A nanobody against bacterial dCTP deaminase, swap by swap

The target is deoxycytidine triphosphate deaminase from Bacteria, shown here as a sequence that may be one domain of the protein: MKTDSTELSSPTGIYSDREIAAALADGHIVCDPAPARINGSSVDVTLGYYFYRAGSQGKERLFNPFDETDVRRYFGEYKIAKPWHEVRRRIANQSVAGIDSIKGINDDHPVIVLRPNERILAHTHEFIGILPPGTTSMQARSTTGRIGISACYCAGWGDPGYINRWTMEVHNLNENEYIVLPVGYRIAQIVFSATGPVATEYAKASGNYQANISADLAAVKAAWRPWMLLPRAYASPVELPQPVAGLSEGLL
The binder is a nanobody, a single antibody domain that reaches its target mostly through three loops, CDR1, CDR2 and CDR3, and it started as: EVQLVESGGGLVQAGGSLRLSCAASGFTVSSYDMTWYRQAPGKEREWVAAIEADGEIFYADSVKGRFTISRDNSKNTVYLQMNSLKPEDTAVYYCNVTILGDGGEPKQYWGQGTQVTVSS

Predicted starting complex, target first:
Amino acid sequence: MKTDSTELSSPTGIYSDREIAAALADGHIVCDPAPARINGSSVDVTLGYYFYRAGSQGKERLFNPFDETDVRRYFGEYKIAKPWHEVRRRIANQSVAGIDSIKGINDDHPVIVLRPNERILAHTHEFIGILPPGTTSMQARSTTGRIGISACYCAGWGDPGYINRWTMEVHNLNENEYIVLPVGYRIAQIVFSATGPVATEYAKASGNYQANISADLAAVKAAWRPWMLLPRAYASPVELPQPVAGLSEGLL
Amino acid sequence: EVQLVESGGGLVQAGGSLRLSCAASGFTVSSYDMTWYRQAPGKEREWVAAIEADGEIFYADSVKGRFTISRDNSKNTVYLQMNSLKPEDTAVYYCNVTILGDGGEPKQYWGQGTQVTVSS
Repeated sequence: MKTDSTELSSPTGIYSDREIAAALADGHIVCDPAPARINGSSVDVTLGYYFYRAGSQGKERLFNPFDETDVRRYFGEYKIAKPWHEVRRRIANQSVAGIDSIKGINDDHPVIVLRPNERILAHTHEFIGILPPGTTSMQARSTTGRIGISACYCAGWGDPGYINRWTMEVHNLNENEYIVLPVGYRIAQIVFSATGPVATEYAKASGNYQANISADLAAVKAAWRPWMLLPRAYASPVELPQPVAGLSEGLL
Repeated sequence: EVQLVESGGGLVQAGGSLRLSCAASGFTVSSYDMTWYRQAPGKEREWVAAIEADGEIFYADSVKGRFTISRDNSKNTVYLQMNSLKPEDTAVYYCNVTILGDGGEPKQYWGQGTQVTVSS
């Protein structure tokens, strides 16, 4: 017996495009704005407007991510993507001569320029996630990787019930080339997977979101700020490992 | 209540100097990139100079060496010192900031502009 798309079974593995579409329609998956592209088993996510450059050139050669003041020193203030015509003039003054236009990027379109070997903190334009049960993973897009850009190191896992703009560690791995990325470029993709039941306390908290999905998303959007991209290791207790028995003898 | 108010424009002879001010309210100038633009009649608005939150400064080639951008954080004001003015510097000068808007969308704010006229 065959069913139409409105009668799909509950997902048991990685969500297909049909399962993603159904979950979007019933609010189990949230993506706002609507997905730029649904692939066979993923949703493309796009580059947002805000970013942090890293690597303050202060006199200190130590970055302490467990100190909030040092995190703020290291990353400085957030930046906002600027129209290509403004950015082009700035990078031409830094020995990237001869750039009059870039095919495929309008002069008025906001861009983020990645310097050679530069890593930035950026974000998805989309607020995206899945309610329990289910989980998410950010994955590279092959084209982006072939260009020499890493958008998601190994830490692309999203918990059940996490619905937000995703932070990305965008890295230009090219040794000598600047890369100009327009805002809205499909920089990565999100894979959705079924999970077994989550802990009762966690499931109860997430159940409240199901009753109020639109209101919960509106609150998430209203609360979102660019400094949420910054690492927060300073906000967690530091747990030092216990010495391994026998190894501390004779070591100092 | 984000507002930008430019002042200091006027008529000046070639070779002269003017200092433009951009007084800001509703945000802190040291937290954002502040930009000067200009627009001559019949021409597109053109970028002139910028001072970034971290203090880095950039100039258009046409004004480099003649114009100096600065800010006074205690007055929440950005300045454009214009020296060795030429008739081609005649334009309405605007300051601009882009700030976090509602829903995480950036929003641009412009001043009303100040007229600079350089006579030969």

Residues are numbered sequentially along each chain as shown. The structures and the binding outcomes below were all computed from predicted interfaces, and nothing has been measured, so whether any of these designs really binds is unknown.

The site on the target is rich in positive charge, with K79, K82, R89, R90 and R165, but it also holds the acids E77 and E86 and a greasier area around Y49, Y50, I80 and P226. In the starting model, the binder's CDR1 and CDR2 faced the charged side: Y32 met the target's Y78, D33 lay against K82, and E52 paired with K79 and R90. CDR3 covered the greasier side, with L100 on Y50 and P226 and P106 on Y49, Y50 and I80, while E105 formed a salt bridge with R165. The framework residues Y37 and W47 rested near H85, E86, R89 and R90.

The first candidate carried a single CDR2 swap, A53S. Predicted binding was stronger, and it became the best design so far. Residue 53 sits over the target's E77, and both the alanine and the serine rested against it. That shared contact doesn't explain the gain. Serine does add a small polar group at a charged, watery edge, which may suit the spot.

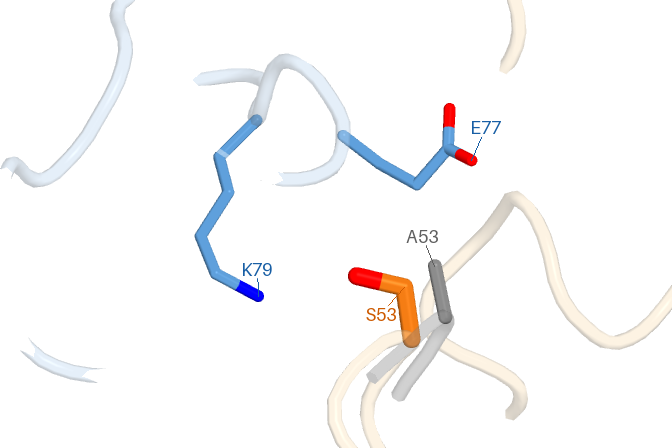
The A53S swap in close-up, with the old side chain in gray, the new one in orange, and the target's E77 and K79 in blue. Throughout, dashed lines are the polar contacts of just the one model drawn; only those that persist from model to model count as bonds in the text.

The second candidate combined Y32G and D33I in CDR1 with T98W and E105K in CDR3. It was far less likely to bind, by the model, so the A53S design stayed in place. In that design D33 paired with K79 and R90, Y32 held Y78, T98 touched I80, and E105 paired with R165. The variant gave no trustworthy pose, so its new contacts can't be read. One likely problem is charge: D33I removed an acid facing basic residues, and E105K set a lysine where an acid had met an arginine.

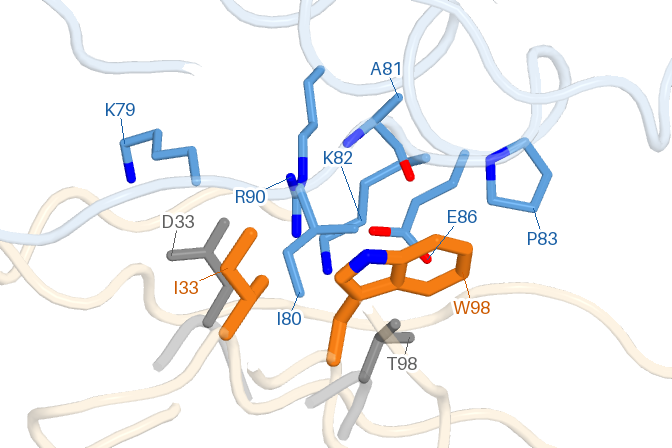
D33I and T98W laid onto the earlier design's pose, near the target's K79, I80, K82, E86 and R90.

Next came S31N, Y32Q and D33S in CDR1 with D54Y in CDR2. Predicted binding was much weaker, and the best design so far was kept. S31 and D54 had made only slight contact, with E77 and Q57 respectively, whereas Y32 and D33 were well engaged with Y78 and with K79, K82 and R90. The model lost its hold on the interface. Two acids had gone from a loop surface facing lysines and arginine, which may be part of the reason, though the four swaps can't be separated.

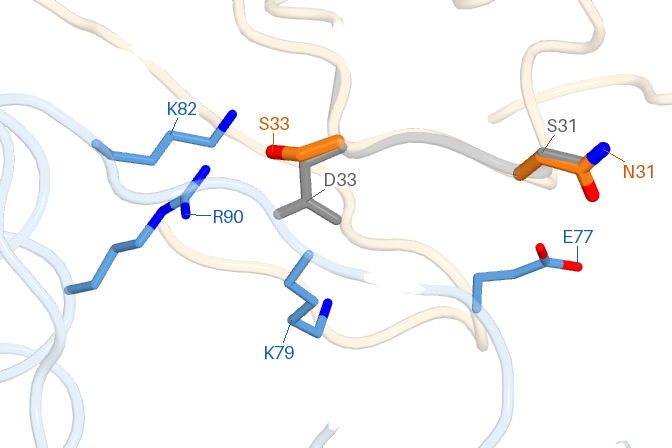
D33S and S31N laid onto the earlier design's pose, near the target's E77, K79, K82 and R90.

The following candidate exchanged one acid for another at two places, D33E in CDR1 and E52D in CDR2. It was more likely to bind, by the model, and became the best design so far. E33 kept its salt bridge with R90 and its contact with K82, though it also came near the like-charged E86. D52 kept K79 but let go of R90. Elsewhere, D54 gained a salt bridge with K79 and T98 a hydrogen bond to K82. The redistributed charge pairing may account for the gain, but the two swaps were never tried apart.

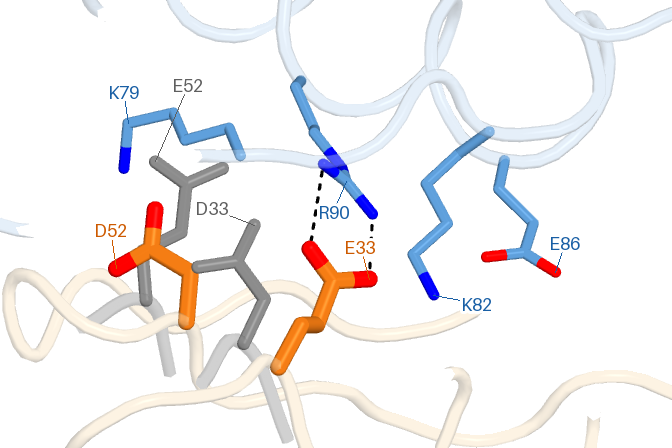
D33E and E52D beside the target's K79, K82, E86 and R90.

E33T, F58Y, I99L and L100T were then made together, touching all three loops. Predicted binding fell sharply, and the D33E, E52D design remained the one to build on. Before the change, E33 paired with R90, F58 lay on the same arginine, I99 grazed I80, and L100 sat on Y50 and P226. No reliable interface came back. Threonine carries no charge at 33 and is smaller and more polar than leucine at 100, so both may have cost something; the individual shares are unknown.

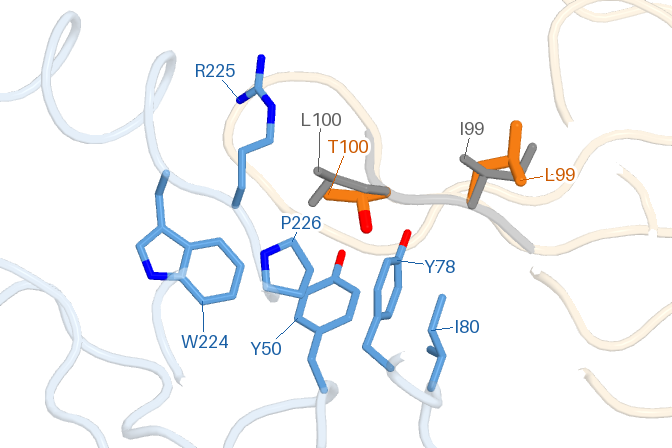
L100T and I99L laid onto the earlier design's pose, near the target's Y50, Y78, I80, W224 and P226.

Another four-part candidate held S31W and Y32G in CDR1, F58L in CDR2 and L100W in CDR3. By the model it was far less likely to bind, and the best design so far didn't change. Y32 had used its ring and a hydrogen bond on Y78, and glycine has no side chain to do either. At 100, tryptophan is much bulkier than the leucine that had fitted against Y50 and P226. Either change could have upset the fit, but with no dependable pose the cause stays open.

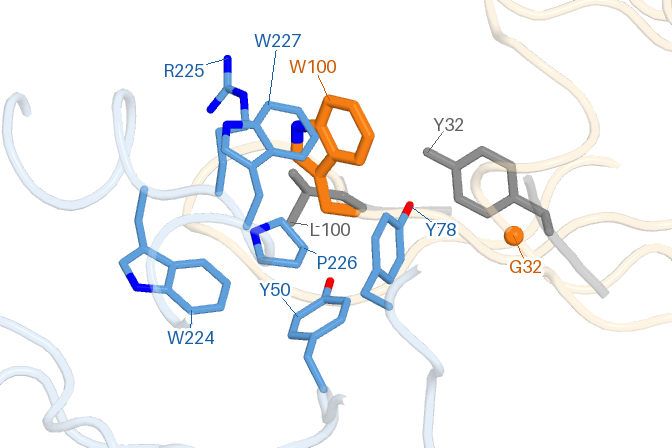
L100W and Y32G near the target's Y50, Y78, W224, R225, P226 and W227.

S53A, which undid the earlier serine, was paired with G101P in CDR3. Predicted binding was much weaker, and S53 and G101 were retained. S53 had been resting on E77 and hydrogen bonding to K79, a bond alanine's side chain can't make. G101 only brushed Y50. Since the starting design had alanine at 53 and still gave a readable interface, the proline, which stiffens a loop, is the likelier culprit, though no candidate tested it alone.

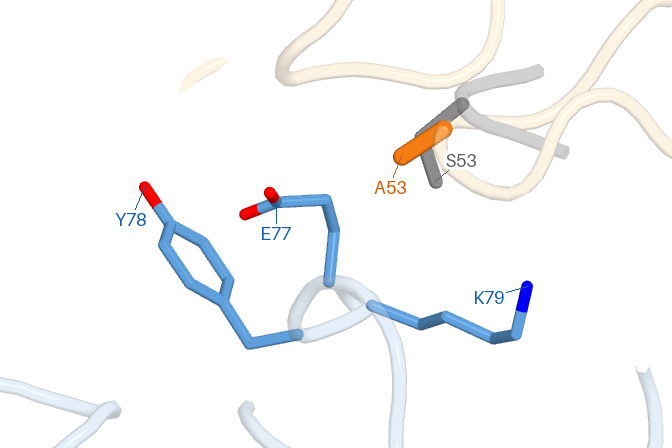
S53A beside the target's E77, Y78 and K79.

The same CDR2 position was then given a long, positive side chain, S53R, on its own. Predicted binding was weaker, and serine stayed. The arginine did form a salt bridge with E77 and reached Y78, but the hydrogen bond to K79 disappeared, and Y32 lost both its contact and its hydrogen bond with Y78. The larger side chain probably crowded out Y32, so the new pairing came at a neighbor's expense.

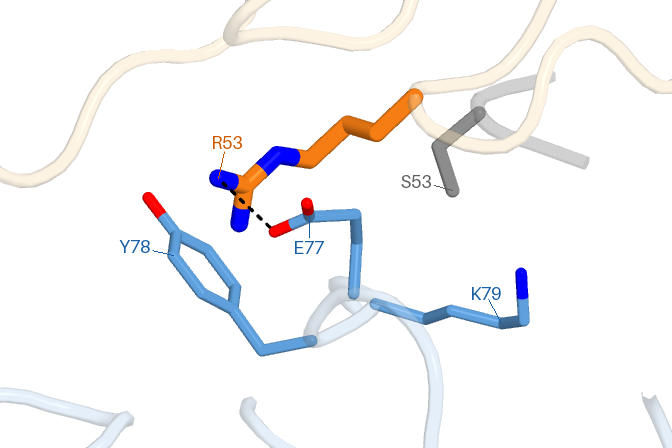
S53R beside the target's E77, Y78 and K79.

Y59G, also in CDR2, was tried alone. Predicted binding was about the same, and the best design so far was left as it was. Y59 had no steady contact with the target in that design, and glycine only grazed R89. Around it, F58 moved onto R89 and D61 formed a salt bridge with R89, while D52 lost its salt bridge with K79. These shifts may roughly cancel.

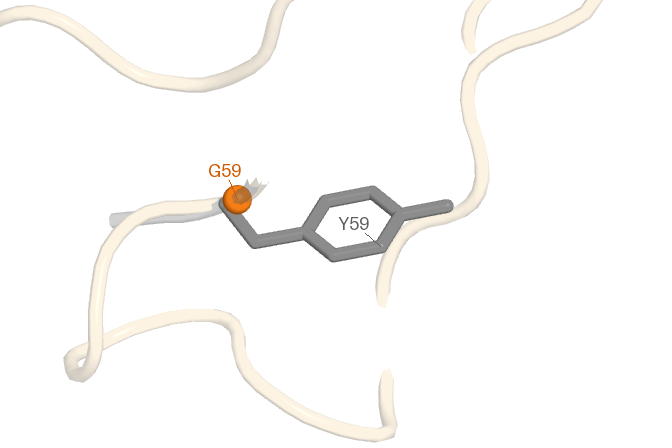
The Y59G swap, with no target residue close enough to be drawn.

In CDR3, P106N was a lone swap. Predicted binding dropped by a large margin, and the proline was kept. P106 had lain against Y49, Y50 and I80, a greasy and largely aromatic surface. Asparagine is polar and would be a poor match there, which probably explains why the model no longer found a convincing interface.

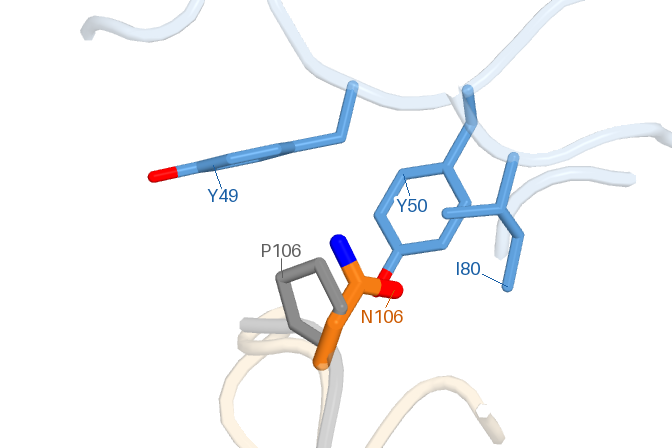
P106N laid onto the earlier design's pose, near the target's Y49, Y50 and I80.

S31N returned in a group with T98G, G103R and E105T, the last three in CDR3. This candidate was far less likely to bind, by the model, and nothing was carried forward. T98 had touched I80 and hydrogen bonded to K82, E105 had paired with R165, and G103 had skimmed F127, R165 and K221. The contacts of the variant can't be trusted. G103R brought a positive charge toward a lysine and an arginine just as E105T removed the nearby acid, so repulsion is a reasonable suspicion.

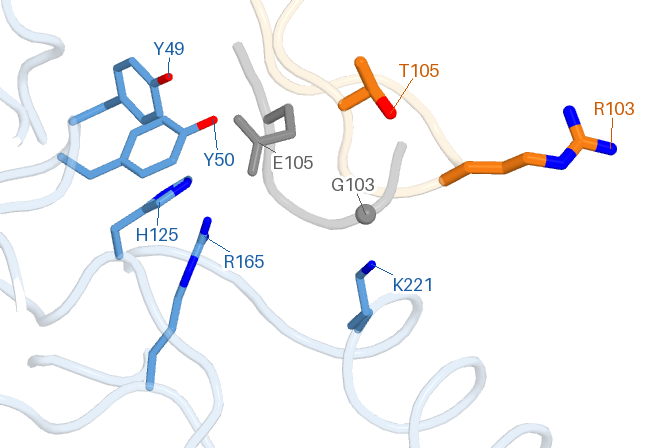
E105T and G103R laid onto the earlier design's pose, near the target's Y49, Y50, H125, R165 and K221.

E105W put that CDR3 position to the test by itself. Predicted binding was weaker, and E105 was kept. The tryptophan found new partners in Y49 and H125, and W47 gained a hydrogen bond to E86. Against that, the salt bridge with R165 was gone, as was T98's hydrogen bond to K82. Aromatic contact apparently didn't repay the lost charge pairing.

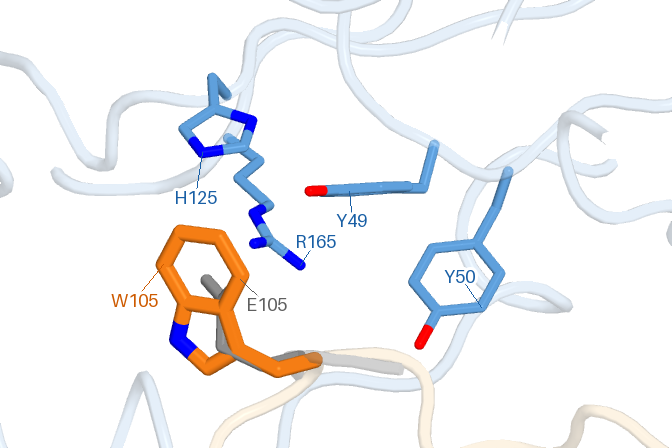
E105W beside the target's Y49, Y50, H125 and R165.

L100V, G104P, E105M and P106L rebuilt much of CDR3 at once. Predicted binding was much weaker, and the best design so far stood. L100 had covered Y50 and P226, G104 had hydrogen bonded through its backbone to Y50 and R165, E105 had paired with R165, and P106 had covered Y49, Y50 and I80. With no credible pose, the blame can't be divided. Proline has no backbone NH to offer and restricts the chain, so G104P may well have disturbed the loop.

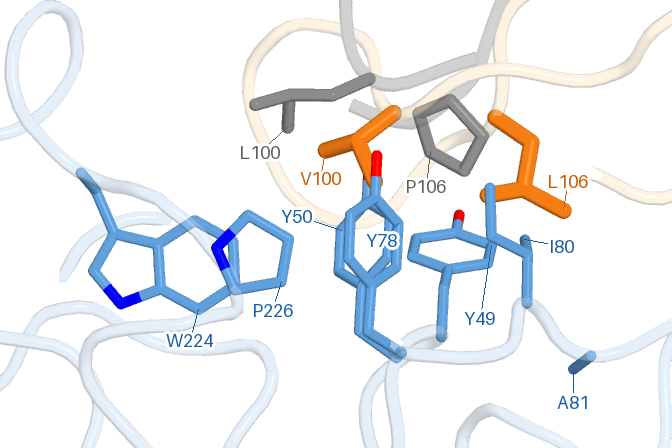
L100V and P106L laid onto the earlier design's pose, near the target's Y49, Y50, Y78, I80 and P226.

F58W in CDR2 was joined by Q108R in CDR3. The pair was more likely to bind, by the model, and became the best design so far. W58 stayed on R90, as F58 had been, with a larger aromatic face. Q108 had made no steady contact, while R108 formed a salt bridge with E86 despite lying near the like-charged K82. Y37 also settled on H85, and E56 paired with R115. The new charge pairs may have helped, but neither swap was isolated.

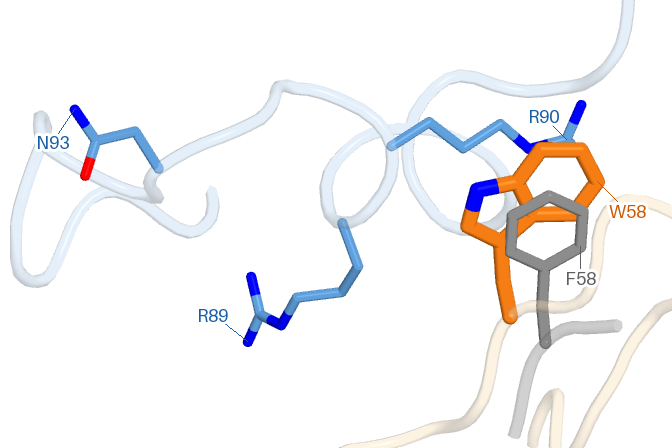
F58W beside the target's R89, R90 and N93.

Four CDR3 swaps followed together: T98A, I99A, L100I and K107Y. Predicted binding was stronger again, and this became the best design so far. I100 now reached W224 and R225 as well as Y50 and P226, and its backbone hydrogen bonded to Y78. A98 and A99 made only light contact, and residue 107 touched nothing steadily before or after. Y32's hydrogen bond to Y78 and G104's to R165 were lost. The broader greasy contact at 100 may have outweighed those losses.

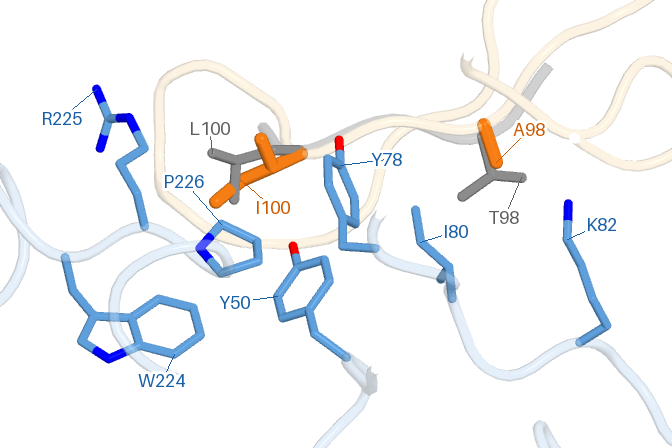
L100I and T98A beside the target's Y50, Y78, I80, K82, W224 and P226.

E33Y in CDR1 was combined with G104D in CDR3. Predicted binding was much weaker, and both original residues stayed. E33 had paired with R90 and rested on K82, while G104 had hydrogen bonded through its backbone to Y50. Tyrosine has no negative charge to offer those basic residues, which may have hurt, but the aspartate at 104 could equally be responsible.

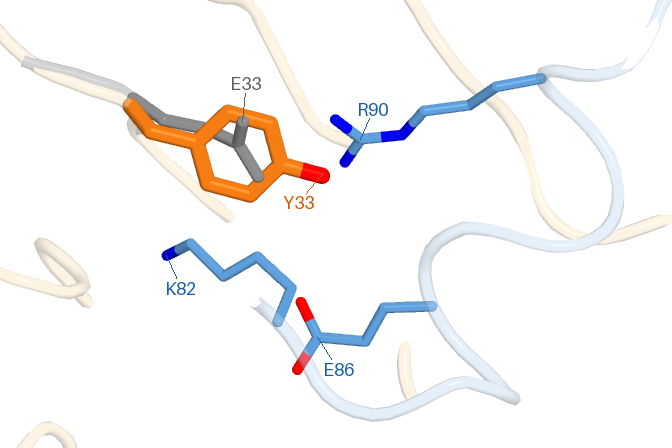
E33Y laid onto the earlier design's pose, near the target's K82, E86 and R90.

The last candidate joined D52Q and S53N in CDR2 with E105L and P106I in CDR3. It was far less likely to bind, by the model, and was set aside. D52 had paired with K79, S53 had touched E77 and hydrogen bonded to K79, and P106 had covered Y49, Y50 and I80. E105 by now made only slight contact with Y49, Y50 and H125. Glutamine can't replace an acid's charge beside K79, a plausible part of the loss, though not a proven one.

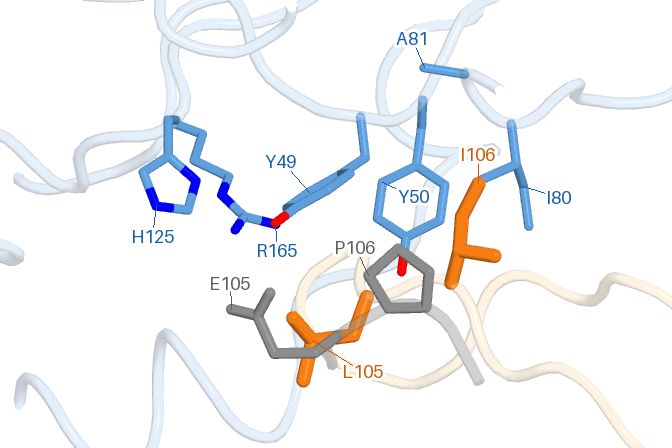
P106I and E105L laid onto the earlier design's pose, near the target's Y49, Y50, I80, H125 and R165.

The overall best was therefore the design that carried T98A, I99A, L100I and K107Y on top of the earlier gains, with predicted binding far stronger than at the start: EVQLVESGGGLVQAGGSLRLSCAASGFTVSSYEMTWYRQAPGKEREWVAAIDSDGEIWYADSVKGRFTISRDNSKNTVYLQMNSLKPEDTAVYYCNVAAIGDGGEPYRYWGQGTQVTVSS

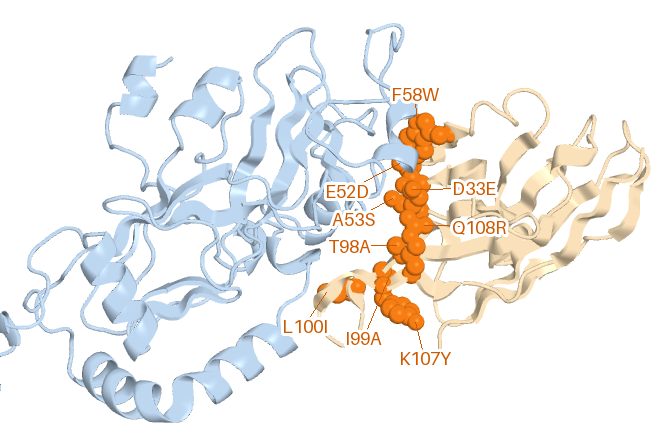
The whole final complex, with the target in pale blue, the binder in pale orange, and the side chains that differ from the start as orange spheres.

For this target, the predictions favor acids in CDR1 and CDR2 facing its basic patch. Position 33 did well as aspartate or glutamate near K82 and R90, and position 52 did well with either acid near K79. Every uncharged replacement at these two places came in a losing group, so the pattern is consistent but not isolated. Position 53 favors something small and polar: serine beat alanine, and arginine was worse, each tested alone. Position 58 suits a large aromatic against R90, with tryptophan in a winning pair.

On the greasier side, position 100 favors leucine or, in the final design, isoleucine against Y50 and P226. Proline at 106 looks important, since asparagine alone was costly and leucine and isoleucine both fell in losing groups. Glycine at 104 is best left alone, with that same doubt about grouped swaps. At 105, glutamate is the safer choice, as tryptophan alone was worse, even though the final model no longer shows its salt bridge with R165. An arginine at 108 can pair with E86. What to avoid, as far as the predictions go, is stripping the acids from the basic patch, placing bulk at 53, or putting a polar side chain at 106.